Student: The target is an anti-sigma factor antagonist: MLRVRVRHADTTVVRLPNEVDYGNASGIGARCEDLVEEGCGTLVLDASEVQYLDSSGVSMIITLSRALENHGGTLRLAALSDHYQQVWRLLGLDTLFPVFPTVHAALDGRITGACADTSESLDHA

The starting design is a 67-residue minibinder: SYKEEIIEYFRRQLERAPLEKLENMLADVLFLLKFQAEDSEEVAGIAEDIEKELKKIYKKVVERKRQ

Predicted starting complex, target first:
Amino acid sequence: MLRVRVRHADTTVVRLPNEVDYGNASGIGARCEDLVEEGCGTLVLDASEVQYLDSSGVSMIITLSRALENHGGTLRLAALSDHYQQVWRLLGLDTLFPVFPTVHAALDGRITGACADTSESLDHA
Amino acid sequence: SYKEEIIEYFRRQLERAPLEKLENMLADVLFLLKFQAEDSEEVAGIAEDIEKELKKIYKKVVERKRQ
């Protein structure tokens, strides 16, 4: 329902609903996979409204990350609550793909990716 | 604690999901916990405790839903 898309070069932002669980994870995943097939290079999942995320949702996110890597892109997860940040860290998922404190930080993430380091402004100062 | 929060997190899922999804849900979680245990002795200890508790919870939930 509240799925906001912001296209910025090849980056798309998808806002996750309040609950991501067994009932809707497959549908969310399928919609996001369509974006990858349409040429989305960076997919930002906005988790700022997420209050419940079960293993179906976690599995969907991991699958999307792998699909983006196969297309030469990346998944970025933004704005997890403190509770889900702890879950993510315990499960080691923060080592699989970039996790950001805010959507704004994730939109700058082409600069902060593992390979890019820091230097977008050097090209176009 | 981290352990209690994670156990409660997965317990809710097992209680909500239909019986036919429970085995897959448990398998995915256990797989992820084992992967993470390779990098840290602290995480390995936590993951083992969680695994034991989740298997107990899984058995109770399956038995309840089959009745």
């Amino acid at each position: 329902m509240l799925r906001v898309r912001v296209r910025h070069a090849d980056t798309t932002v998808v806002r996750l609903p309040n609950e991501v669980d067994y009932g809707n994870a497959s549908g969310i995943g399928a919609r996001c996979e369509d974006l990858v097939e349409e040429g989305c290079g960076t997919l930002v999942l906005d988790a700022s409204e997420v209050q419940y995320l079960d293993s179906s949702g976690v599995s969907m996110i991991i699958t999307l990350s792998r699909a983006l890597e196969n297309h030469g892109g990346t998944l970025r997860l933004a704005a997890l609550s403190d509770h889900y940040q702890q879950v993510w860290r315990l499960l080691g998922l923060d080592t699989l793909f970039p996790v950001f404190p805010t959507v704004h930080a994730a939109l700058d993430g082409r600069i902060t990716g593992a390979c890019a380091d820091t230097s977008e402004s050097l090209d176009h100062a | 604690s981290y352990k209690e929060e994670i156990i409660e997190y997965f317990r809710r899922q097992l209680e909500r999901a239909p019986l036919e999804k429970l085995e897959n849900m448990l398998a995915d979680v256990l797989f992820l916990l084992k992967f993470q245990a390779e990098d840290s002795e602290e995480v390995a200890g936590i993951a083992e405790d969680i695994e034991k508790e989740l298997k107990k919870i899984y058995k109770k939930v399956v038995e309840r839903k089959r009745q």

How does it sit?

Tutor: All structures and outcomes here are computed, not measured. On the binder's first helix, I6 lies against target V87 and L90, Y9 and Q13 hydrogen-bond to target L53 and S55 respectively, and R16 forms salt bridges with target E19 and D21. Loop residue P18 meets target Y22, while L33 and Q36 on the second helix touch target L91.

Student: What does F10N do?

Tutor: Predicted affinity decreases sharply. F10, on the first helix, only grazes target L91, yet the mutant has no reliable pose. Polar asparagine may disturb the binder's own packing.

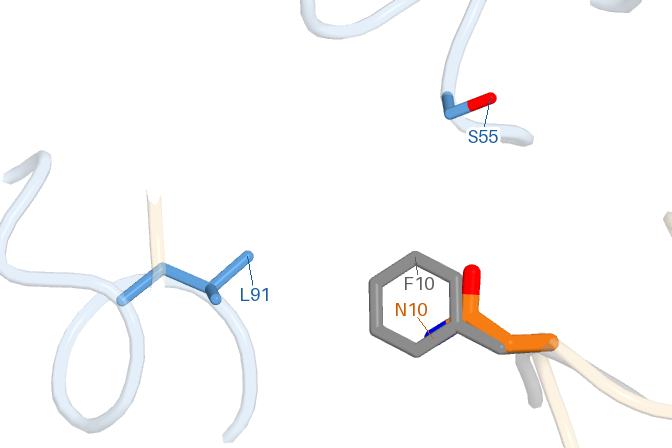
F10N near target S55 and L91, with the old side chain gray, the new one orange and target residues blue. These views use one predicted model apiece and draw its polar contacts as dashes; some don't hold up in repeat predictions, and the text doesn't count them.

Student: And P18V, in the loop?

Tutor: It is a far poorer predicted binder. Proline rests against target Y22, and with valine the docking becomes uncertain. Proline's rigid ring may shape this loop.

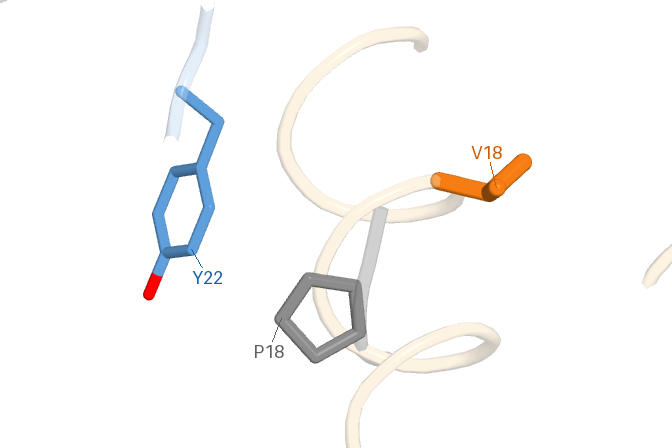
P18V beside target Y22.

Student: What about Q13Y?

Tutor: Predicted affinity decreases greatly. Glutamine lies against target D54 and hydrogen-bonds to both backbone and side chain of target S55. The mutant cannot be placed confidently; a bulky ring probably cannot reproduce those bonds.

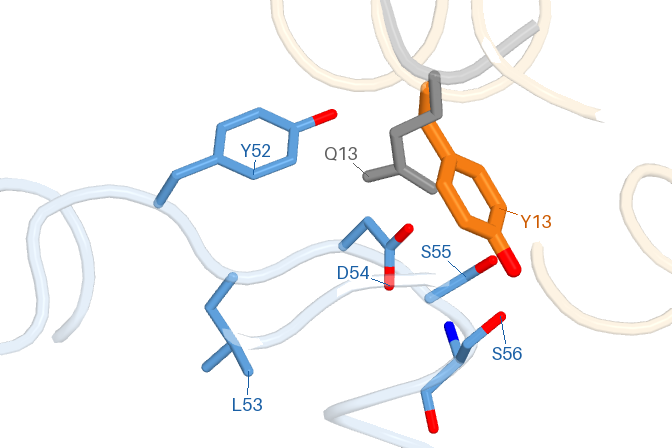
Q13Y with target Y52 through S56.

Student: How does V29E fare, on the second helix?

Tutor: This mutant is a poorer predicted binder. Valine just brushes target S55, and glutamate yields no dependable pose. A charge may be unwelcome there.

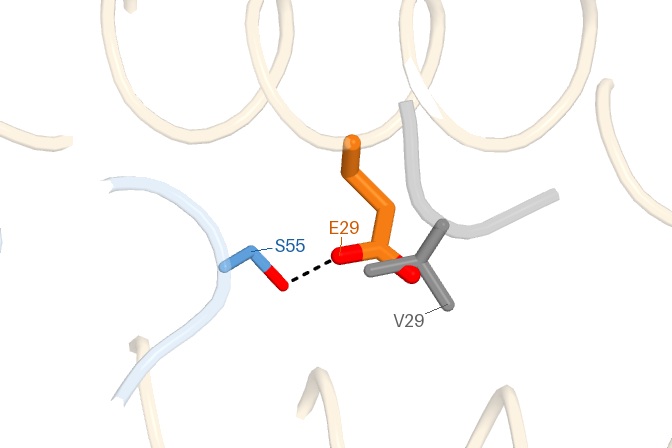
V29E near target S55.

Student: And Y9A?

Tutor: There is a large decrease in predicted affinity. Besides bonding to the backbone of target L53, tyrosine contacts target D54, Y84 and V87. Alanine presumably fills too little of that space, though its placement is uncertain.

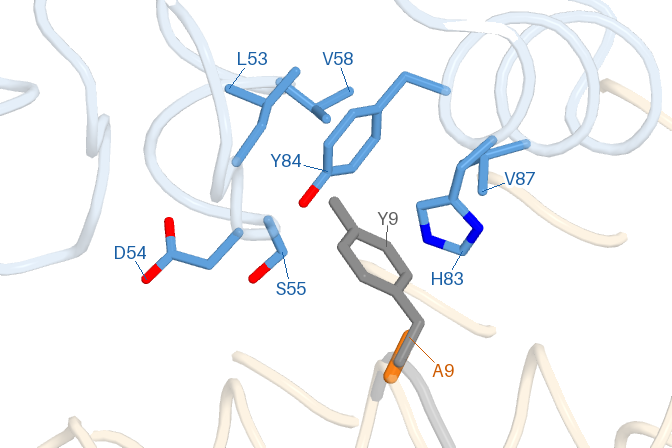
Y9A among target L53, D54, Y84 and V87.

Student: What happens with F10I?

Tutor: Predicted affinity is about unchanged, so the start remains the current lead. The light touch on target L91 goes, as do binder I6's contact with target V87 and binder I46's with target L90, while binder E5 gains a hydrogen bond to target Q86. Set beside F10N, this suggests that hydrophobicity matters more than the ring.

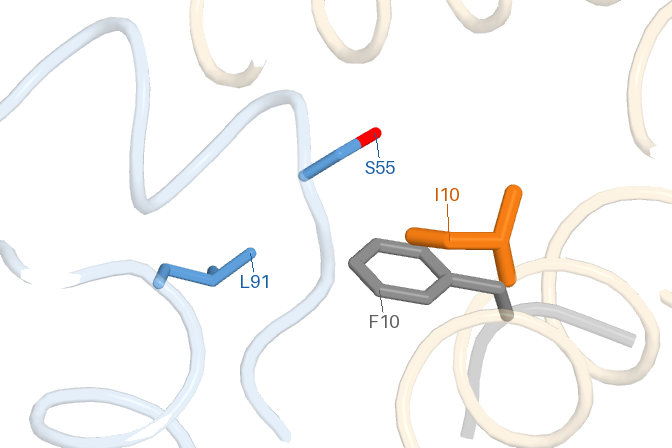
F10I near target S55 and L91.

Student: And I6K?

Tutor: That makes a much poorer predicted binder. Isoleucine sits against target V87 and L90, a nonpolar patch likely to disfavor lysine's charge. No trustworthy pose emerges.

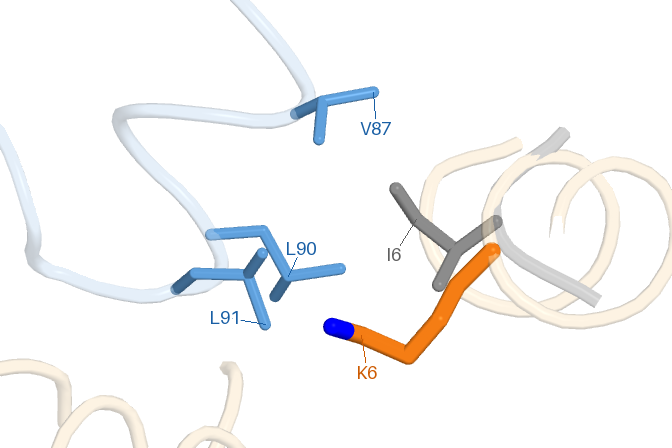
I6K facing target V87, L90 and L91.

Student: What do P18A and L32S do together?

Tutor: Predicted affinity decreases steeply. Proline meets target Y22, and L32, on the second helix, lightly touches target I62 and L93. The mutant's placement is unclear, and either edit could be responsible.

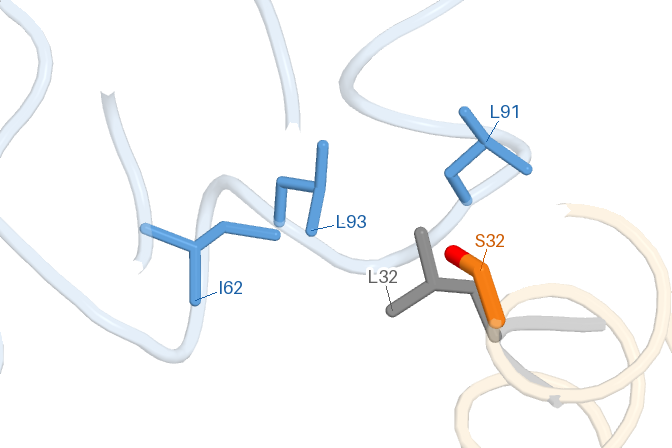
L32S near target I62, L91 and L93.

Student: What about Y9L?

Tutor: Predicted affinity decreases, though less than with alanine. The pose is again unresolved. Leucine may supply some of tyrosine's bulk, but its side chain cannot hydrogen-bond to target L53.

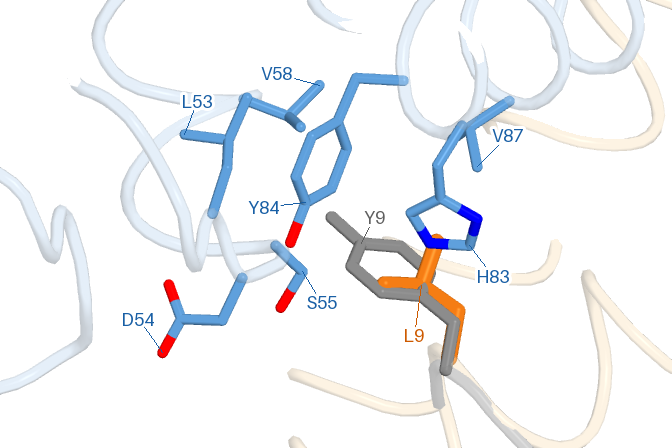
Y9L among target L53, D54, Y84 and V87.

Student: And K21Y, early in the second helix?

Tutor: It is a far better predicted binder and becomes the current lead. Lysine hardly reaches target Y22, whereas tyrosine settles against it, probably offering that exposed ring a broader surface. Elsewhere, binder F10 gains packing against target S55 and L91, and binder D28 against S55. Binder I6 and Y9 lose touch with target V87 and Y84 respectively, and R16 loses its salt bridge to target D21.

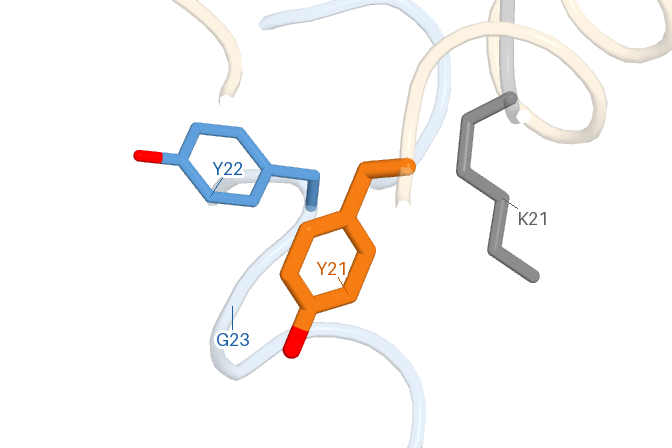
K21Y beside target Y22 and G23.

Student: How does D39H fare, at that helix's other end?

Tutor: Predicted affinity increases, and the edit joins K21Y in the current lead. Aspartate has no consistent partner on the target, but histidine lies against target L96, plausibly suiting leucine better than a negative charge does. Binder Y9 trades its bond to target L53 for contacts with L90 and L91. Binder Y21 reaches target G23, and F10 leaves target S55.

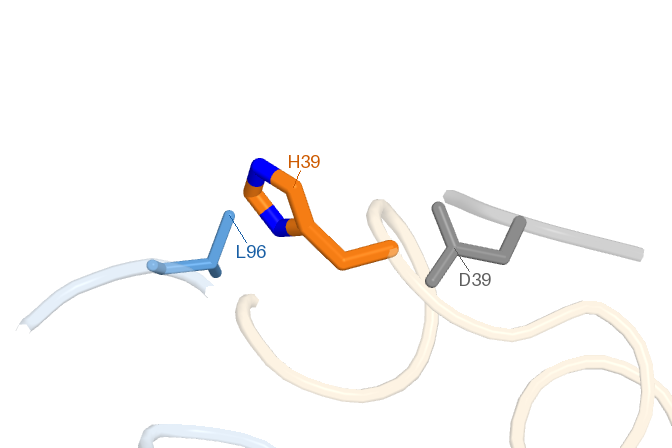
D39H beside target L96.

Student: What about M25A?

Tutor: The mutant is a poorer predicted binder. From the second helix, methionine spans target Y22 and D54; alanine holds neither, apparently being too short. Binder Y21 also loses target G23, although Y9 and Q36 regain hydrogen bonds to the target's backbone.

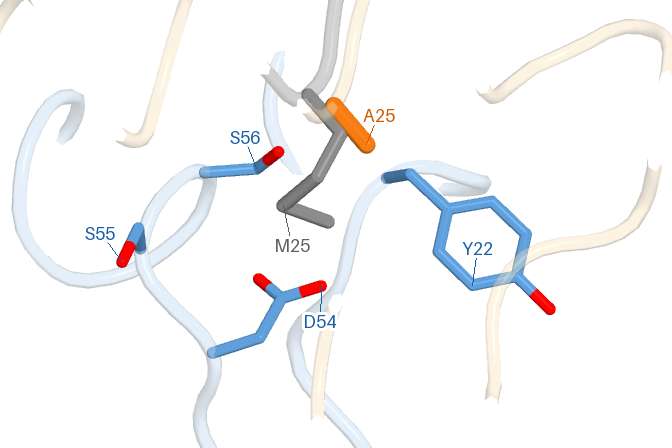
M25A near target Y22, D54, S55 and S56.

Student: And I6L with A17V?

Tutor: Together they make a better predicted binder, and both enter the current lead. Leucine keeps position 6 against target L90, and valine, in the loop, keeps alanine's contact with target Y22. Binder L32 gains packing against target L91, and Q36 a bond to its backbone, while binder R16, Y21 and M25 lose target E19, G23 and Y22 respectively. A snugger nonpolar fit is possible, but neither edit can be credited alone.

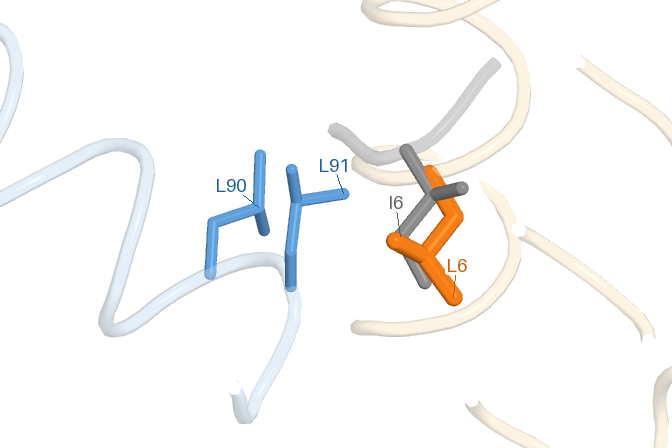
I6L facing target L90 and L91.

Student: What does Y9W do?

Tutor: It decreases predicted affinity. Tryptophan keeps tyrosine's contacts with target V87, L90 and L91 and adds S55, while binder F35 loses target F97. These contacts don't clearly explain the result.

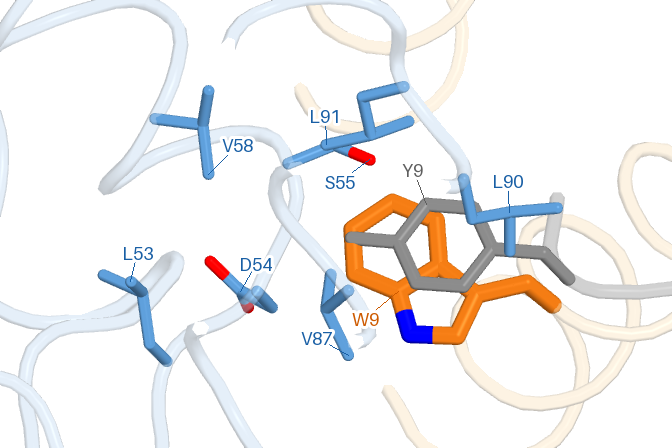
Y9W among target S55, V87, L90 and L91.

Student: How about F35D with E38K, on the second helix?

Tutor: The pair gives a poorer predicted binder. Phenylalanine covers target I62, R66, L93, L96 and F97, whereas aspartate makes only a salt bridge to R66. E38K removes the existing bridge to that arginine, and binder M25 regains target Y22. Lost nonpolar packing and a positive charge near arginine could both contribute.

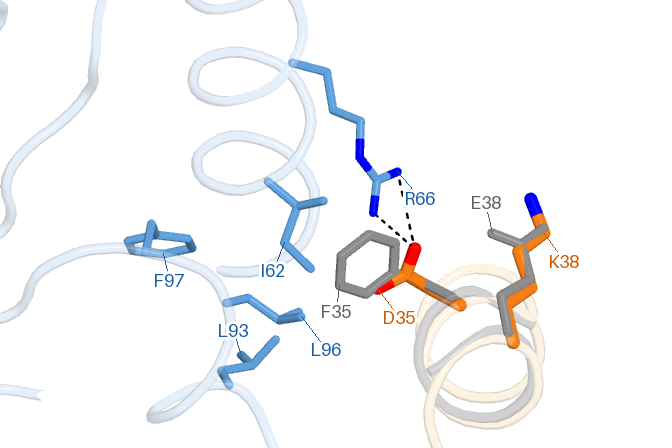
F35D and E38K with target I62, R66, L93, L96 and F97.

Student: And Y9S with L32S?

Tutor: Predicted affinity decreases markedly. In the current lead, Y9 contacts target V87, L90 and L91, and L32 contacts target V58 and L91. No convincing pose remains. Small polar serines probably leave this surface uncovered, though their effects can't be separated.

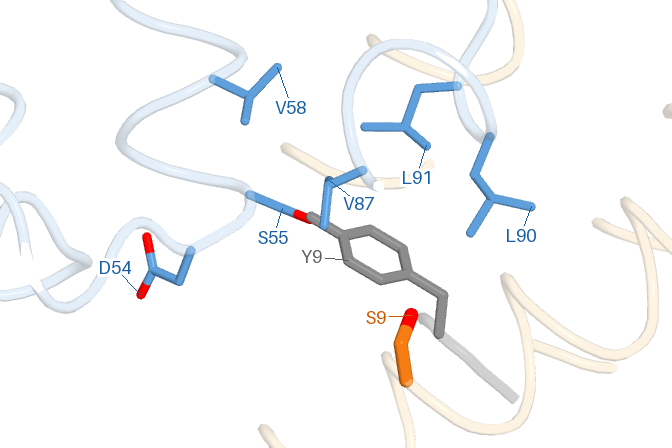
Y9S near target V58, V87, L90 and L91.

Student: What happens with P18M?

Tutor: This is a much poorer predicted binder. Proline still rests on target Y22, and methionine, like valine, leaves the docking uncertain. Being nonpolar seems insufficient, which again points to proline's shape or stiffness.

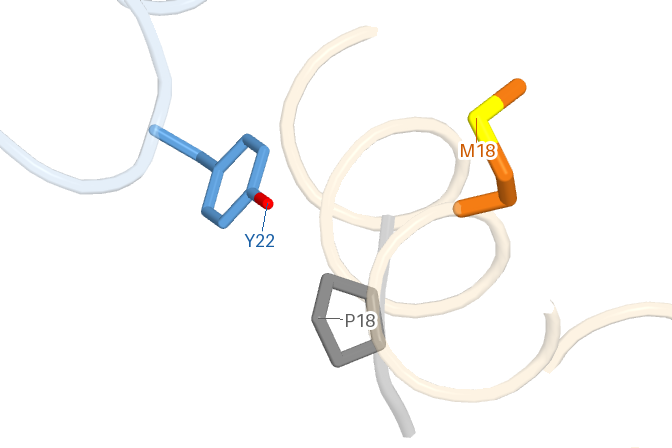
P18M beside target Y22.

Student: And Y2T, at the start of the first helix?

Tutor: Predicted affinity decreases. Tyrosine lies against target L90 and hydrogen-bonds to its backbone. Threonine, probably too short, makes no lasting contact, and binder L32 loses target L91.

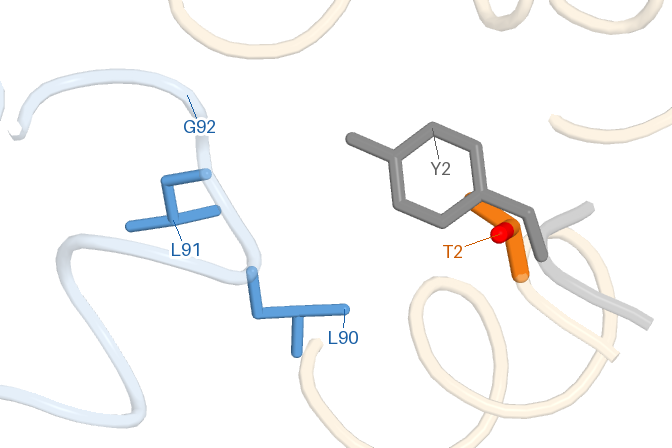
Y2T near target L90, L91 and G92.

Student: Which design ranks highest overall?

Tutor: The one carrying I6L, A17V, K21Y and D39H. It is a far better predicted binder than the start, with a confidently modelled interface: SYKEELIEYFRRQLERVPLEYLENMLADVLFLLKFQAEHSEEVAGIAEDIEKELKKIYKKVVERKRQ

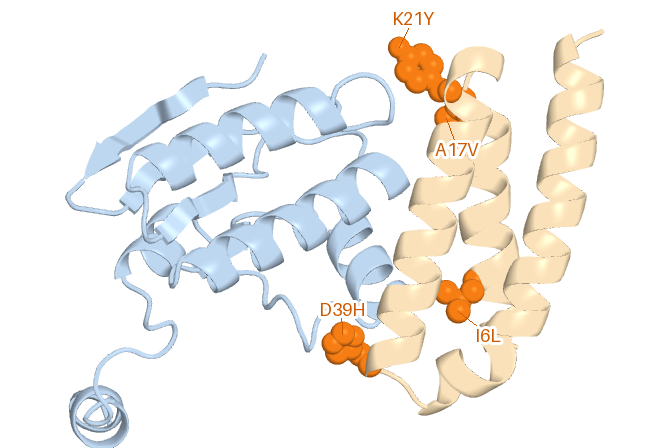
The final complex, with the target pale blue, the binder pale orange and side chains that differ from the start as orange spheres.

Student: So what does this target want from a binder?

Tutor: The predictions favor nonpolar cover over target V87, L90 and L91, supplied by binder Y2, L6, Y9, F10 and L32. Tyrosine outranks both smaller and larger replacements at position 9, while position 10 tolerates isoleucine. Around target Y22, they favor proline at binder position 18, tyrosine at 21 and a nonpolar neighbor at 17, with methionine at 25 reaching target D54. Rings at binder positions 35 and 39 suit the patch around target L96.

The modelled polar anchors include binder Q13 with target S55, binder Q36 with the backbone of target L91, and binder E38 with target R66. The predictions argue against charges at binder positions 6 and 29, a bulky ring at 13, replacing P18, or putting small polar side chains where large ones cover the target's nonpolar surface.